The target was an integrase from Actinomycetes, possibly a single domain of it.

Target sequence: MASYYRRKNGQPVLPRWQHPALTATDPVLRAAARHAQELDQAHDWNPSTTRCVLDGLIMVLTGLPAGERVPLSEVRARPHRWVSRPRLVEVLTDLDLLHDDSIPAIRSWVDHVTSHLTPGFINPVRQWLLVLLDGDTRSRPRSASSIHVYFSCVRPFLDDWVARYDHLREVTRSDIGAALGPLSGSRRATTTNAMRSLYRHQIHRRRRAPARRRTRPGTQPRSRLKSSRNPPEKGTGA

Starting nanobody, numbered sequentially along the chain: DVQLVESGGGLVQPGGSLRLSCAASESISSIKAMAWYRQGPGEQRELVAVIITGGSIEYADSVKGRFTISRDNAKNMVYLLMSNLRPEDTAVYYCNRLNSTPWGQGTQVTVSS

Here is the predicted structure of the unmutated complex.
Amino acid sequence: MASYYRRKNGQPVLPRWQHPALTATDPVLRAAARHAQELDQAHDWNPSTTRCVLDGLIMVLTGLPAGERVPLSEVRARPHRWVSRPRLVEVLTDLDLLHDDSIPAIRSWVDHVTSHLTPGFINPVRQWLLVLLDGDTRSRPRSASSIHVYFSCVRPFLDDWVARYDHLREVTRSDIGAALGPLSGSRRATTTNAMRSLYRHQIHRRRRAPARRRTRPGTQPRSRLKSSRNPPEKGTGA
Amino acid sequence: DVQLVESGGGLVQPGGSLRLSCAASESISSIKAMAWYRQGPGEQRELVAVIITGGSIEYADSVKGRFTISRDNAKNMVYLLMSNLRPEDTAVYYCNRLNSTPWGQGTQVTVSS
């Protein structure tokens, strides 16, 4: 037997039941619930999607003080059975009720982890991580978790290099090869990708005027031409 | 950032009326939800009314039927018409986007005989 929808007093009735968010005493919650209903009507959501969004609005808006917004991290921390997180985020964003706290958190993390490096490494590594976050003309933005993994893979070698060099520019293909040599498996593959990313960033910066160096032996900035030439393989696994 | 300046408050007797105005420094036509809040002595700030582009309006239960929110996007204005005022409506009234900061100075409404 097919179900059907009814209207009551000219108002649409949600599929199969009336949702308490639409009659809540909190006017912010009622406004958000009605907006969700309007989006449902405009985009023809499944009835279960609409119910999940309205349930989510109750969960995140109940007790929210005036002038406060729902942090995106709280929406993401809710149990995974919230199958309609994108729709919930859409409603909250449309009404200025959402605070995206993920971007400030990753930027604060970038500042924190780079502050422990020596001066010649702080800026180049920070800029590398910000390019991973924001993207540039050659790369798309990466997730916070990908950025954490990339830094984690490179961090032990940065710690070694700051003891030996004054600036990140002094790190050579040979240094990178030495770092990768003892590694194997997926750790080597991920570290290789992170190192390639860092080295490309470093070479791009070198296209400006030559920097003065204080390094120990064996390296010169290569100004010839080929920043695009790859080293022989240690594998690019990824 | 849009700056919002509230005006129109004052002292009024119970049962009286006031019209609050909110002037925006920039266009508000792209702002989906505009709202009035109030904060009484020793109380938390509370939403009084919200108006959403497209026509949805919601009121706090305590003011429903007595207060009317409206917006004029062409003049960059949001209004709150308050009728049948009661002593418990005494508060500083603030205009803002829904649940946003910072808050303006607000406009004082005092309902007293």

All structures and binding outcomes here were computed, and none was checked by experiment.

Variant L98N+T101L was predicted to lower affinity sharply relative to the starting design, the first incumbent. In the binder's CDR3, Leu98 had rested against the target's Leu97, while Thr101 only grazed the target's Gly67. The variant yielded no reliable binding pose. Replacing a hydrophobic contact with a polar amide may have been costly, but the two mutations were not separated.

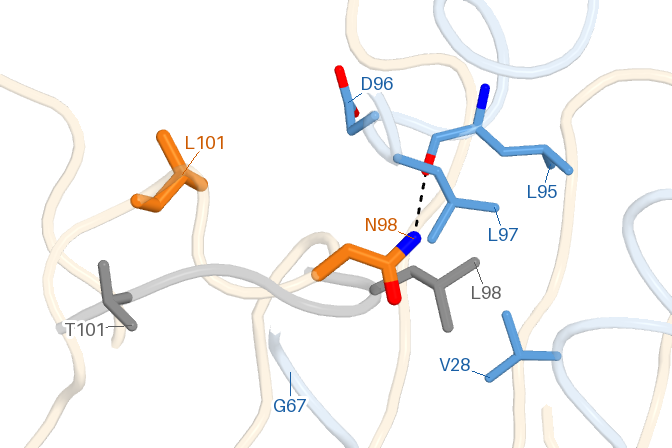
L98N+T101L near the target's Gly67 and Leu97, with old side chains in gray, new ones in orange and target residues in blue. In every panel, a dashed line is a polar contact in that particular model; the description keeps to bonds found in a majority of the models.

For the R97Y variant, the computed strength of binding shrank. Arg97 of CDR3 had lain near the target's Arg69, an apparent repulsion, and tyrosine made only glancing contact with the target's Asp96. Removing a like charge was therefore no benefit, perhaps because the neighboring aspartate favored a cation.

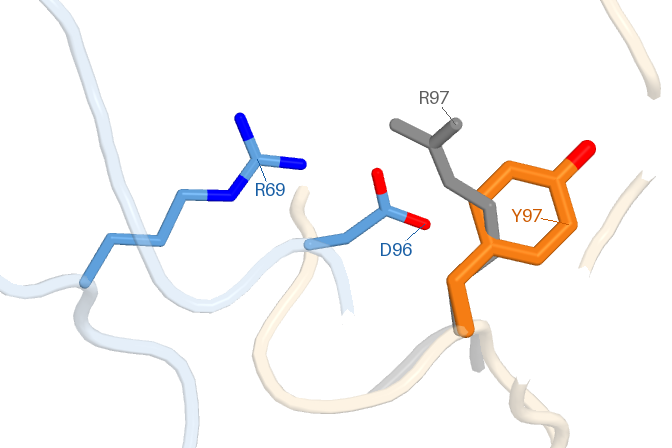
R97Y beside the target's Arg69 and Asp96.

On this prediction, I52Y+L98W would make binding much weaker. Ile52 of CDR2 had packed against the target's helical Ala31 and Leu95, and the binder's Leu98 against the target's Leu97. With aromatics at both positions, no dependable pose emerged. Either ring may have been too bulky for its site.

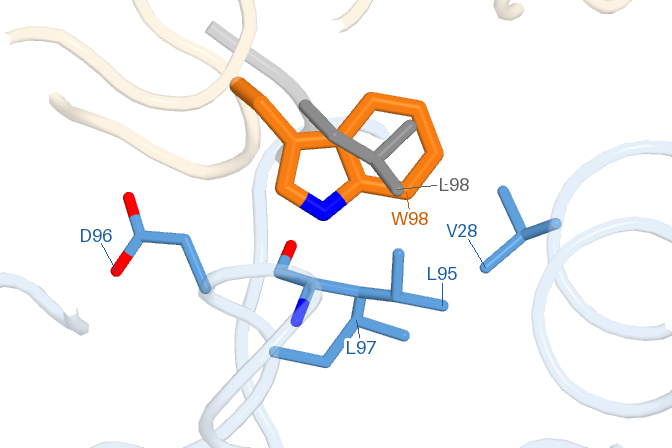
L98W among the target's Val28, Leu95, Asp96 and Leu97.

Against the incumbent, G55K+S56N likely won on binding. In CDR2, Gly55 had made no lasting contact, and Ser56 had hydrogen-bonded to the target's Glu38. Lys55 now brushed the target's Arg34 and Asn56 lay against it, while the binder's Asp61 lost its salt bridge to the target's Arg30. The closer fit to Arg34 plausibly outweighed those losses, and the pair was carried forward.

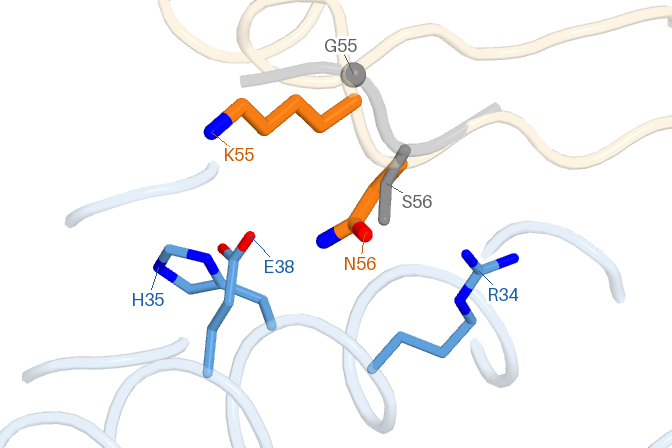
G55K+S56N beside the target's Arg34, His35 and Glu38.

Variant K55G+N56R was predicted to be strongly affinity-lowering. Gly55 gave up the light touch on the target's Arg34. Arg56 formed a salt bridge with the target's Glu38, but also pressed its positive charge against Arg34. The binder's Leu47, Ile52 and Glu58 lost packing on the target's Val28, Ala31 and Pro27, respectively, suggesting a poorer fit along the helix.

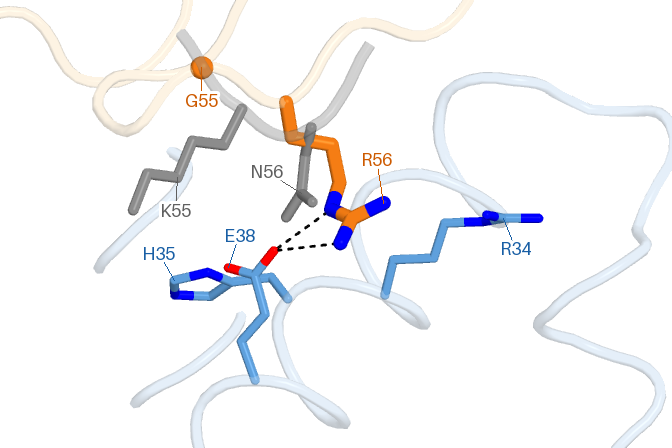
K55G+N56R beside the target's Arg34, His35 and Glu38.

For Y59W+N99M, modelled binding weakened. Trp59 in CDR2 kept the main-chain hydrogen bond that tyrosine had made to the target's Arg30. Met99 in CDR3 still packed on the target's Gly67 and Leu97 and added packing on Glu68, but could not reproduce the asparagine's hydrogen bond to the Glu68 backbone. That loop may suit a polar neighbor, although the tryptophan could also have contributed.

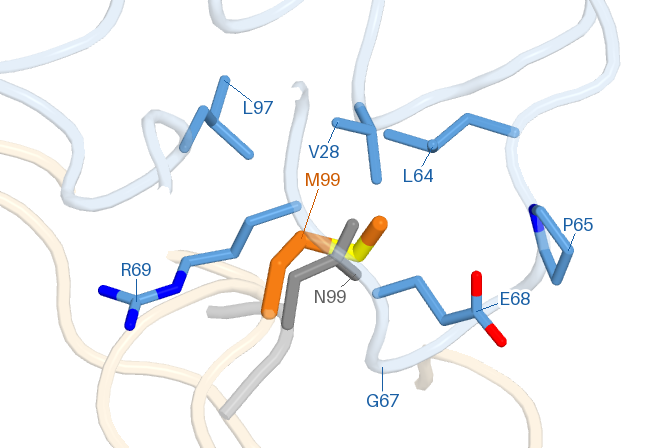
N99M near the target's Gly67, Glu68, Arg69 and Leu97.

E58D+S100V was expected to make binding weaker. Asp58 in CDR2 retained the glutamate's salt bridges to the target's Arg30 and Arg34 but, being one methylene shorter, lost its packing on Pro27 and Ala31. Position 100 in CDR3 stayed marginal, trading a slight contact with the target's Gly67 for others with Arg69 and Asp96. Framework Tyr37 also left the target's Ala66. Charge alone seemed insufficient at position 58, though the valine confounded the comparison.

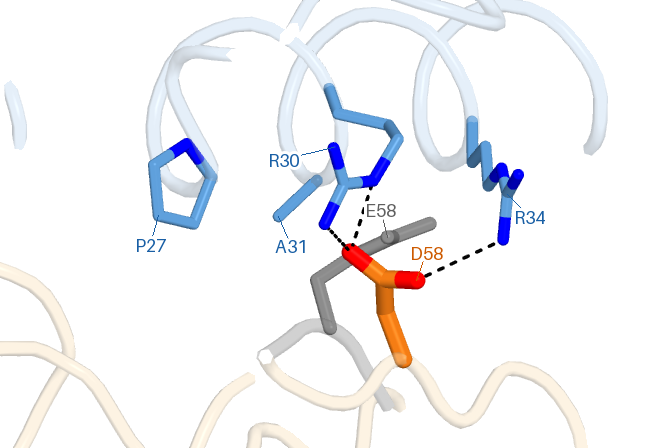
E58D among the target's Pro27, Arg30, Ala31 and Arg34.

Set against the incumbent, K32N lost on predicted binding. Lys32 of CDR1 had both packed on the target's Asp94 and formed a salt bridge with it. Asparagine kept the packing and hydrogen-bonded to the Asp94 backbone instead. This single mutation suggested that a neutral hydrogen bond was a poor substitute for the ion pair.

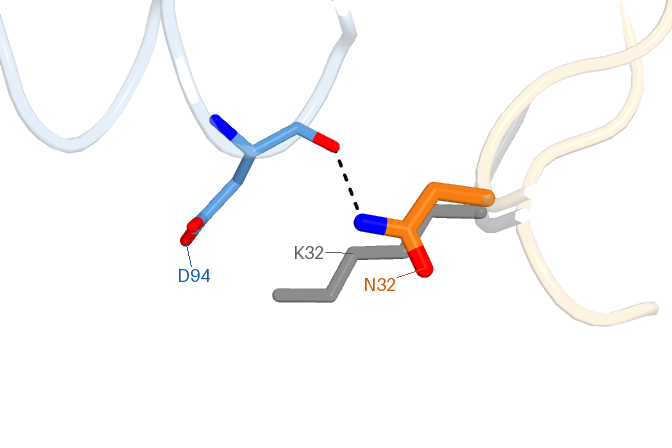
K32N beside the target's Asp94.

Variant N56S+Y59I was computed to lower affinity. Ser56 abandoned the packing on the target's Arg34 and returned to its Glu38, and the binder's Asp61 regained its salt bridge to the target's Arg30. Ile59 preserved the backbone bond to Arg30. Restoring these original polar contacts did not rescue the variant, consistent with a preference for Asn56.

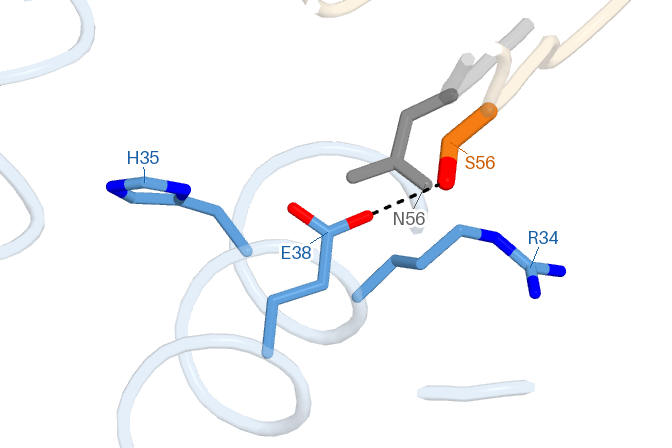
N56S beside the target's Arg34, His35 and Glu38.

With N56Q+I57W, the predicted strength of binding fell steeply. The longer Gln56 packed on the target's Arg34 and Glu38, hydrogen-bonding to the backbone of the former and to the latter. Trp57 in CDR2 lost the isoleucine's faint contact with Arg34. The binder's Asp61 again paired with the target's Arg30, but its Glu58 slipped off the target's Pro27. The added bonds may have come at the price of a less snug CDR2.

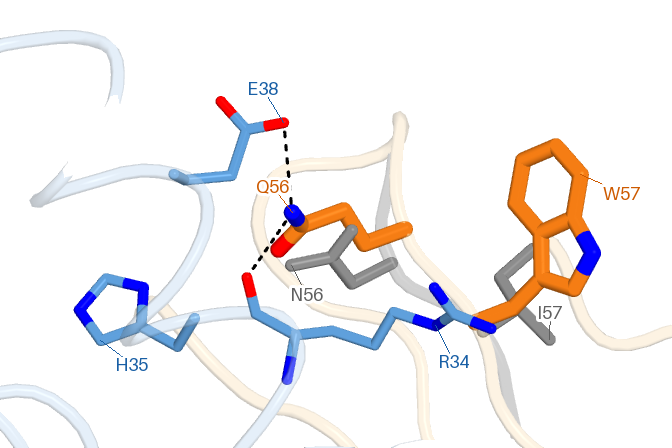
N56Q+I57W beside the target's Arg34, His35 and Glu38.

On this prediction, S100G would make binding stronger. Serine and glycine alike only skimmed the target's Gly67, so their contacts did not explain the gain. Glycine may have let CDR3 adopt a more comfortable backbone conformation. The mutation joined the incumbent.

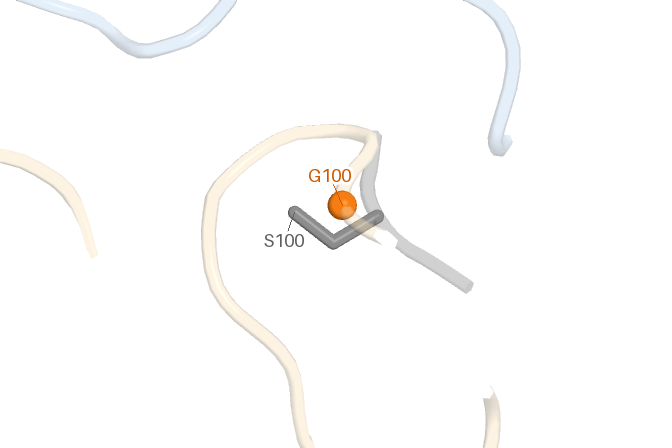
S100G in the binder's CDR3, with no target residue near enough to be drawn.

Against this incumbent, A33L+N56H likely lost on binding by a wide margin. In the incumbent's model, Asn56 now hydrogen-bonded to the target's Arg34 and Ala31 backbone, and the Ile57 main chain also bonded to Arg34. His56 packed on the target's Arg34, His35 and Glu38 and bonded to Glu38, but all three earlier bonds disappeared. In CDR1, Leu33 met the target's Leu97, whereas alanine had met Leu95. New contacts from the binder's Val50 to the target's Pro27, and between the Gly100 and target Gly67 backbones, apparently could not compensate.

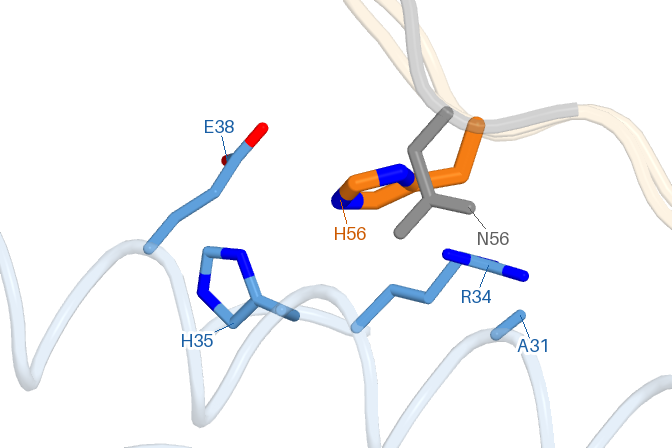
N56H among the target's Ala31, Arg34, His35 and Glu38.

Variant N56S+N99H was modelled as affinity-lowering. Serine again bonded to the target's Glu38, sacrificing the bonds to Ala31 and Arg34, including the one from the binder's Ile57. Asn99 had by now settled against the target's Arg69, and histidine added a hydrogen bond to it and packing on Asp96. The damage in CDR2 probably exceeded any benefit in CDR3.

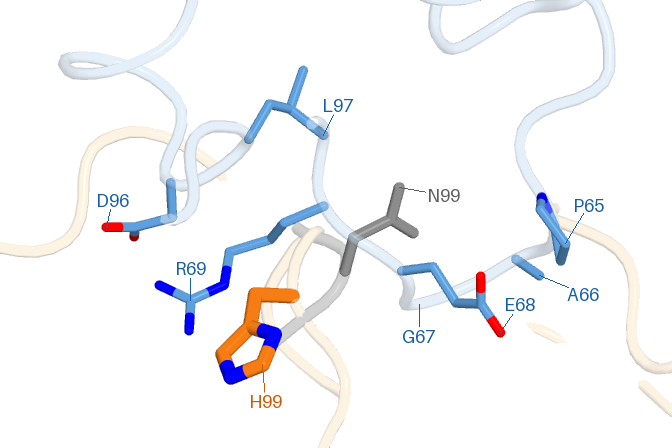
N99H near the target's Gly67, Arg69, Asp96 and Leu97.

For N56S+G100S, expected binding strength dropped markedly. Ser56 made the same exchange of the target's Ala31 and Arg34 for Glu38, while Ser100 merely grazed the target's Gly67 and Arg69. The binder's Ile57 lost its bond to Arg34, and its Glu58 lost contact with the target's Pro27. Both reversions undid parts of earlier gains, and their costs may have accumulated.

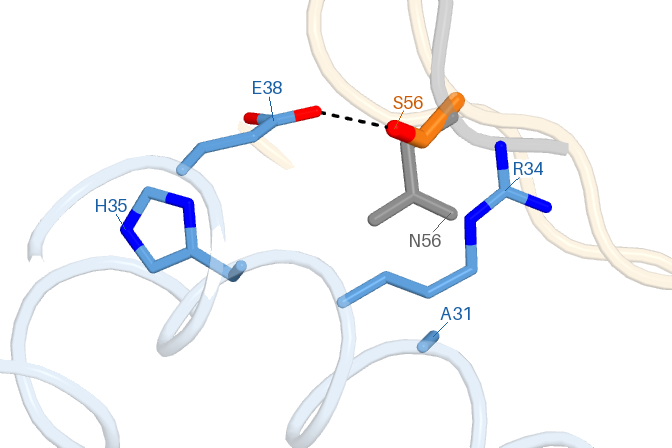
N56S among the target's Ala31, Arg34, His35 and Glu38.

N56Y+I57Y was predicted to make binding far weaker. Tyr56 packed only on the target's Glu38, and Tyr57 retained just a slight contact with Arg34. The hydrogen bonds from both positions vanished, along with the packing of the binder's Glu58 on the target's Pro27. Two adjacent rings were probably too large to sit close to the helix.

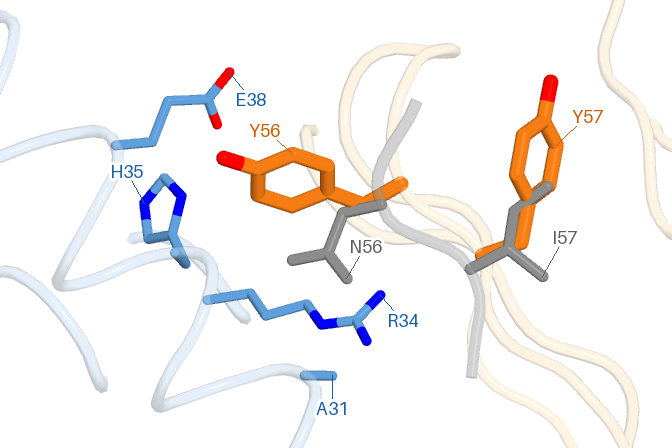
N56Y+I57Y among the target's Ala31, Arg34, His35 and Glu38.

Compared with the incumbent, Y59G lost heavily on computed binding. The backbone bond to the target's Arg30 dwindled to a faint contact, and the pose shifted. The binder's Ile52 reached the target's His35, but Tyr37 left the target's Ala66, and Asn56 lost its bond to Ala31 and its packing on Arg34. Since tryptophan and isoleucine had preserved the Arg30 bond, a substantial side chain probably held this main chain in place.

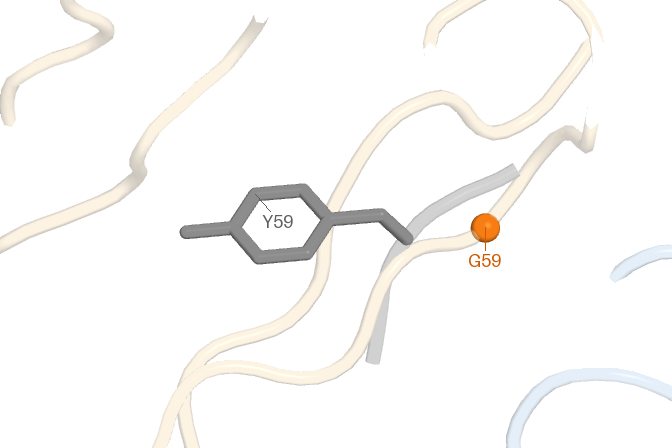
Y59G with the old binder overlaid on the new pose and no target residue near enough to be drawn.

Variant I52V+N99S was predicted to enhance affinity. Val52 kept the packing on the target's Leu95 but relinquished Ala31, while Ser99 kept the target's Arg69 and added Asp96. Smaller side chains may have let both loops settle more comfortably, though neither mutation was tested alone. Both were retained.

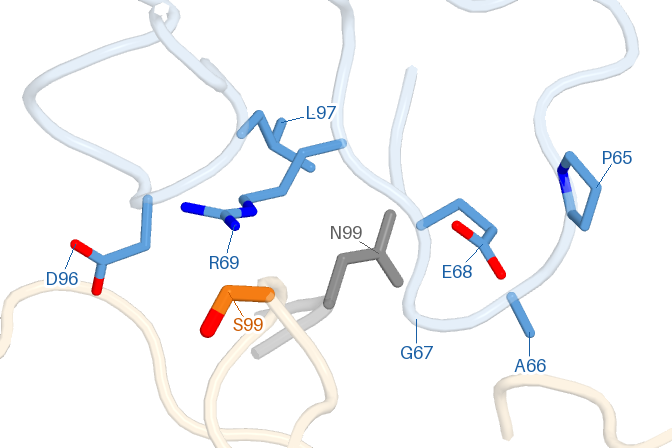
N99S near the target's Gly67, Arg69, Asp96 and Leu97.

That variant was the best overall, combining I52V+G55K+S56N+N99S+S100G. Its modelled interface was confident, and its predicted binding was far better than that of the starting design.

Final sequence: DVQLVESGGGLVQPGGSLRLSCAASESISSIKAMAWYRQGPGEQRELVAVIVTGKNIEYADSVKGRFTISRDNAKNMVYLLMSNLRPEDTAVYYCNRLSGTPWGQGTQVTVSS

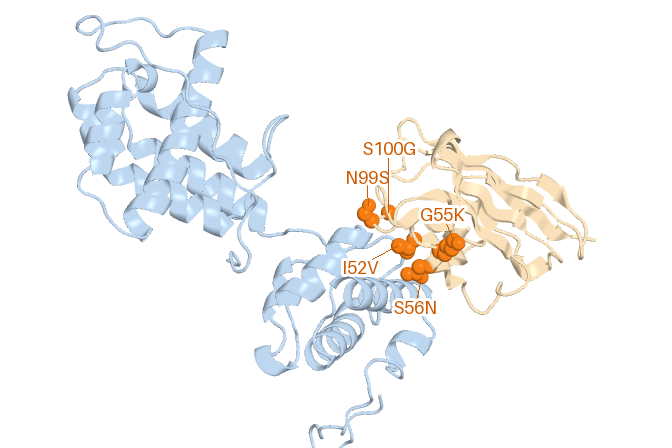
The whole final complex, with the target in pale blue, the binder in pale orange and side chains that differ from the start as orange spheres.

The predictions favored a binder whose CDR2 lay closely along the target helix bearing Arg30 and Arg34. Glu58 supplied both the charge to pair with these arginines and the length to pack on the target's Pro27 and Ala31. A compact amide at binder position 56, introduced together with Lys55, bonded to the target's Ala31 backbone and packed on Arg34. The main chains of Ile57 and Tyr59 completed this network.

Around the target's Asp94 to Leu97, the models favored matching charges and modest hydrophobic side chains. The binder's Lys32 and Arg97 paired with the target's Asp94 and Asp96 in the final complex. Its Ala33 and Val52 covered the target's Leu95, and Leu98 covered the target's Val28 and Leu97. Small Ser99 and flexible Gly100 suited CDR3, while framework Tyr37, Leu47 and Trp103 packed on the target's Ala66, Pro27 and Val28, and Gly67, respectively.

The predictions disfavored neutralizing Lys32 or Arg97 and placing glycine at position 59. With less certainty, because the mutations came in pairs, they also disfavored shortening Glu58, replacing Leu98 and putting aromatics at positions 52, 56 or 57. Every replacement of Asn56 engaged the target's Glu38 and belonged to a variant predicted to bind more weakly, so the models gave no reason to pursue that contact at the expense of a close fit to Ala31 and Arg34.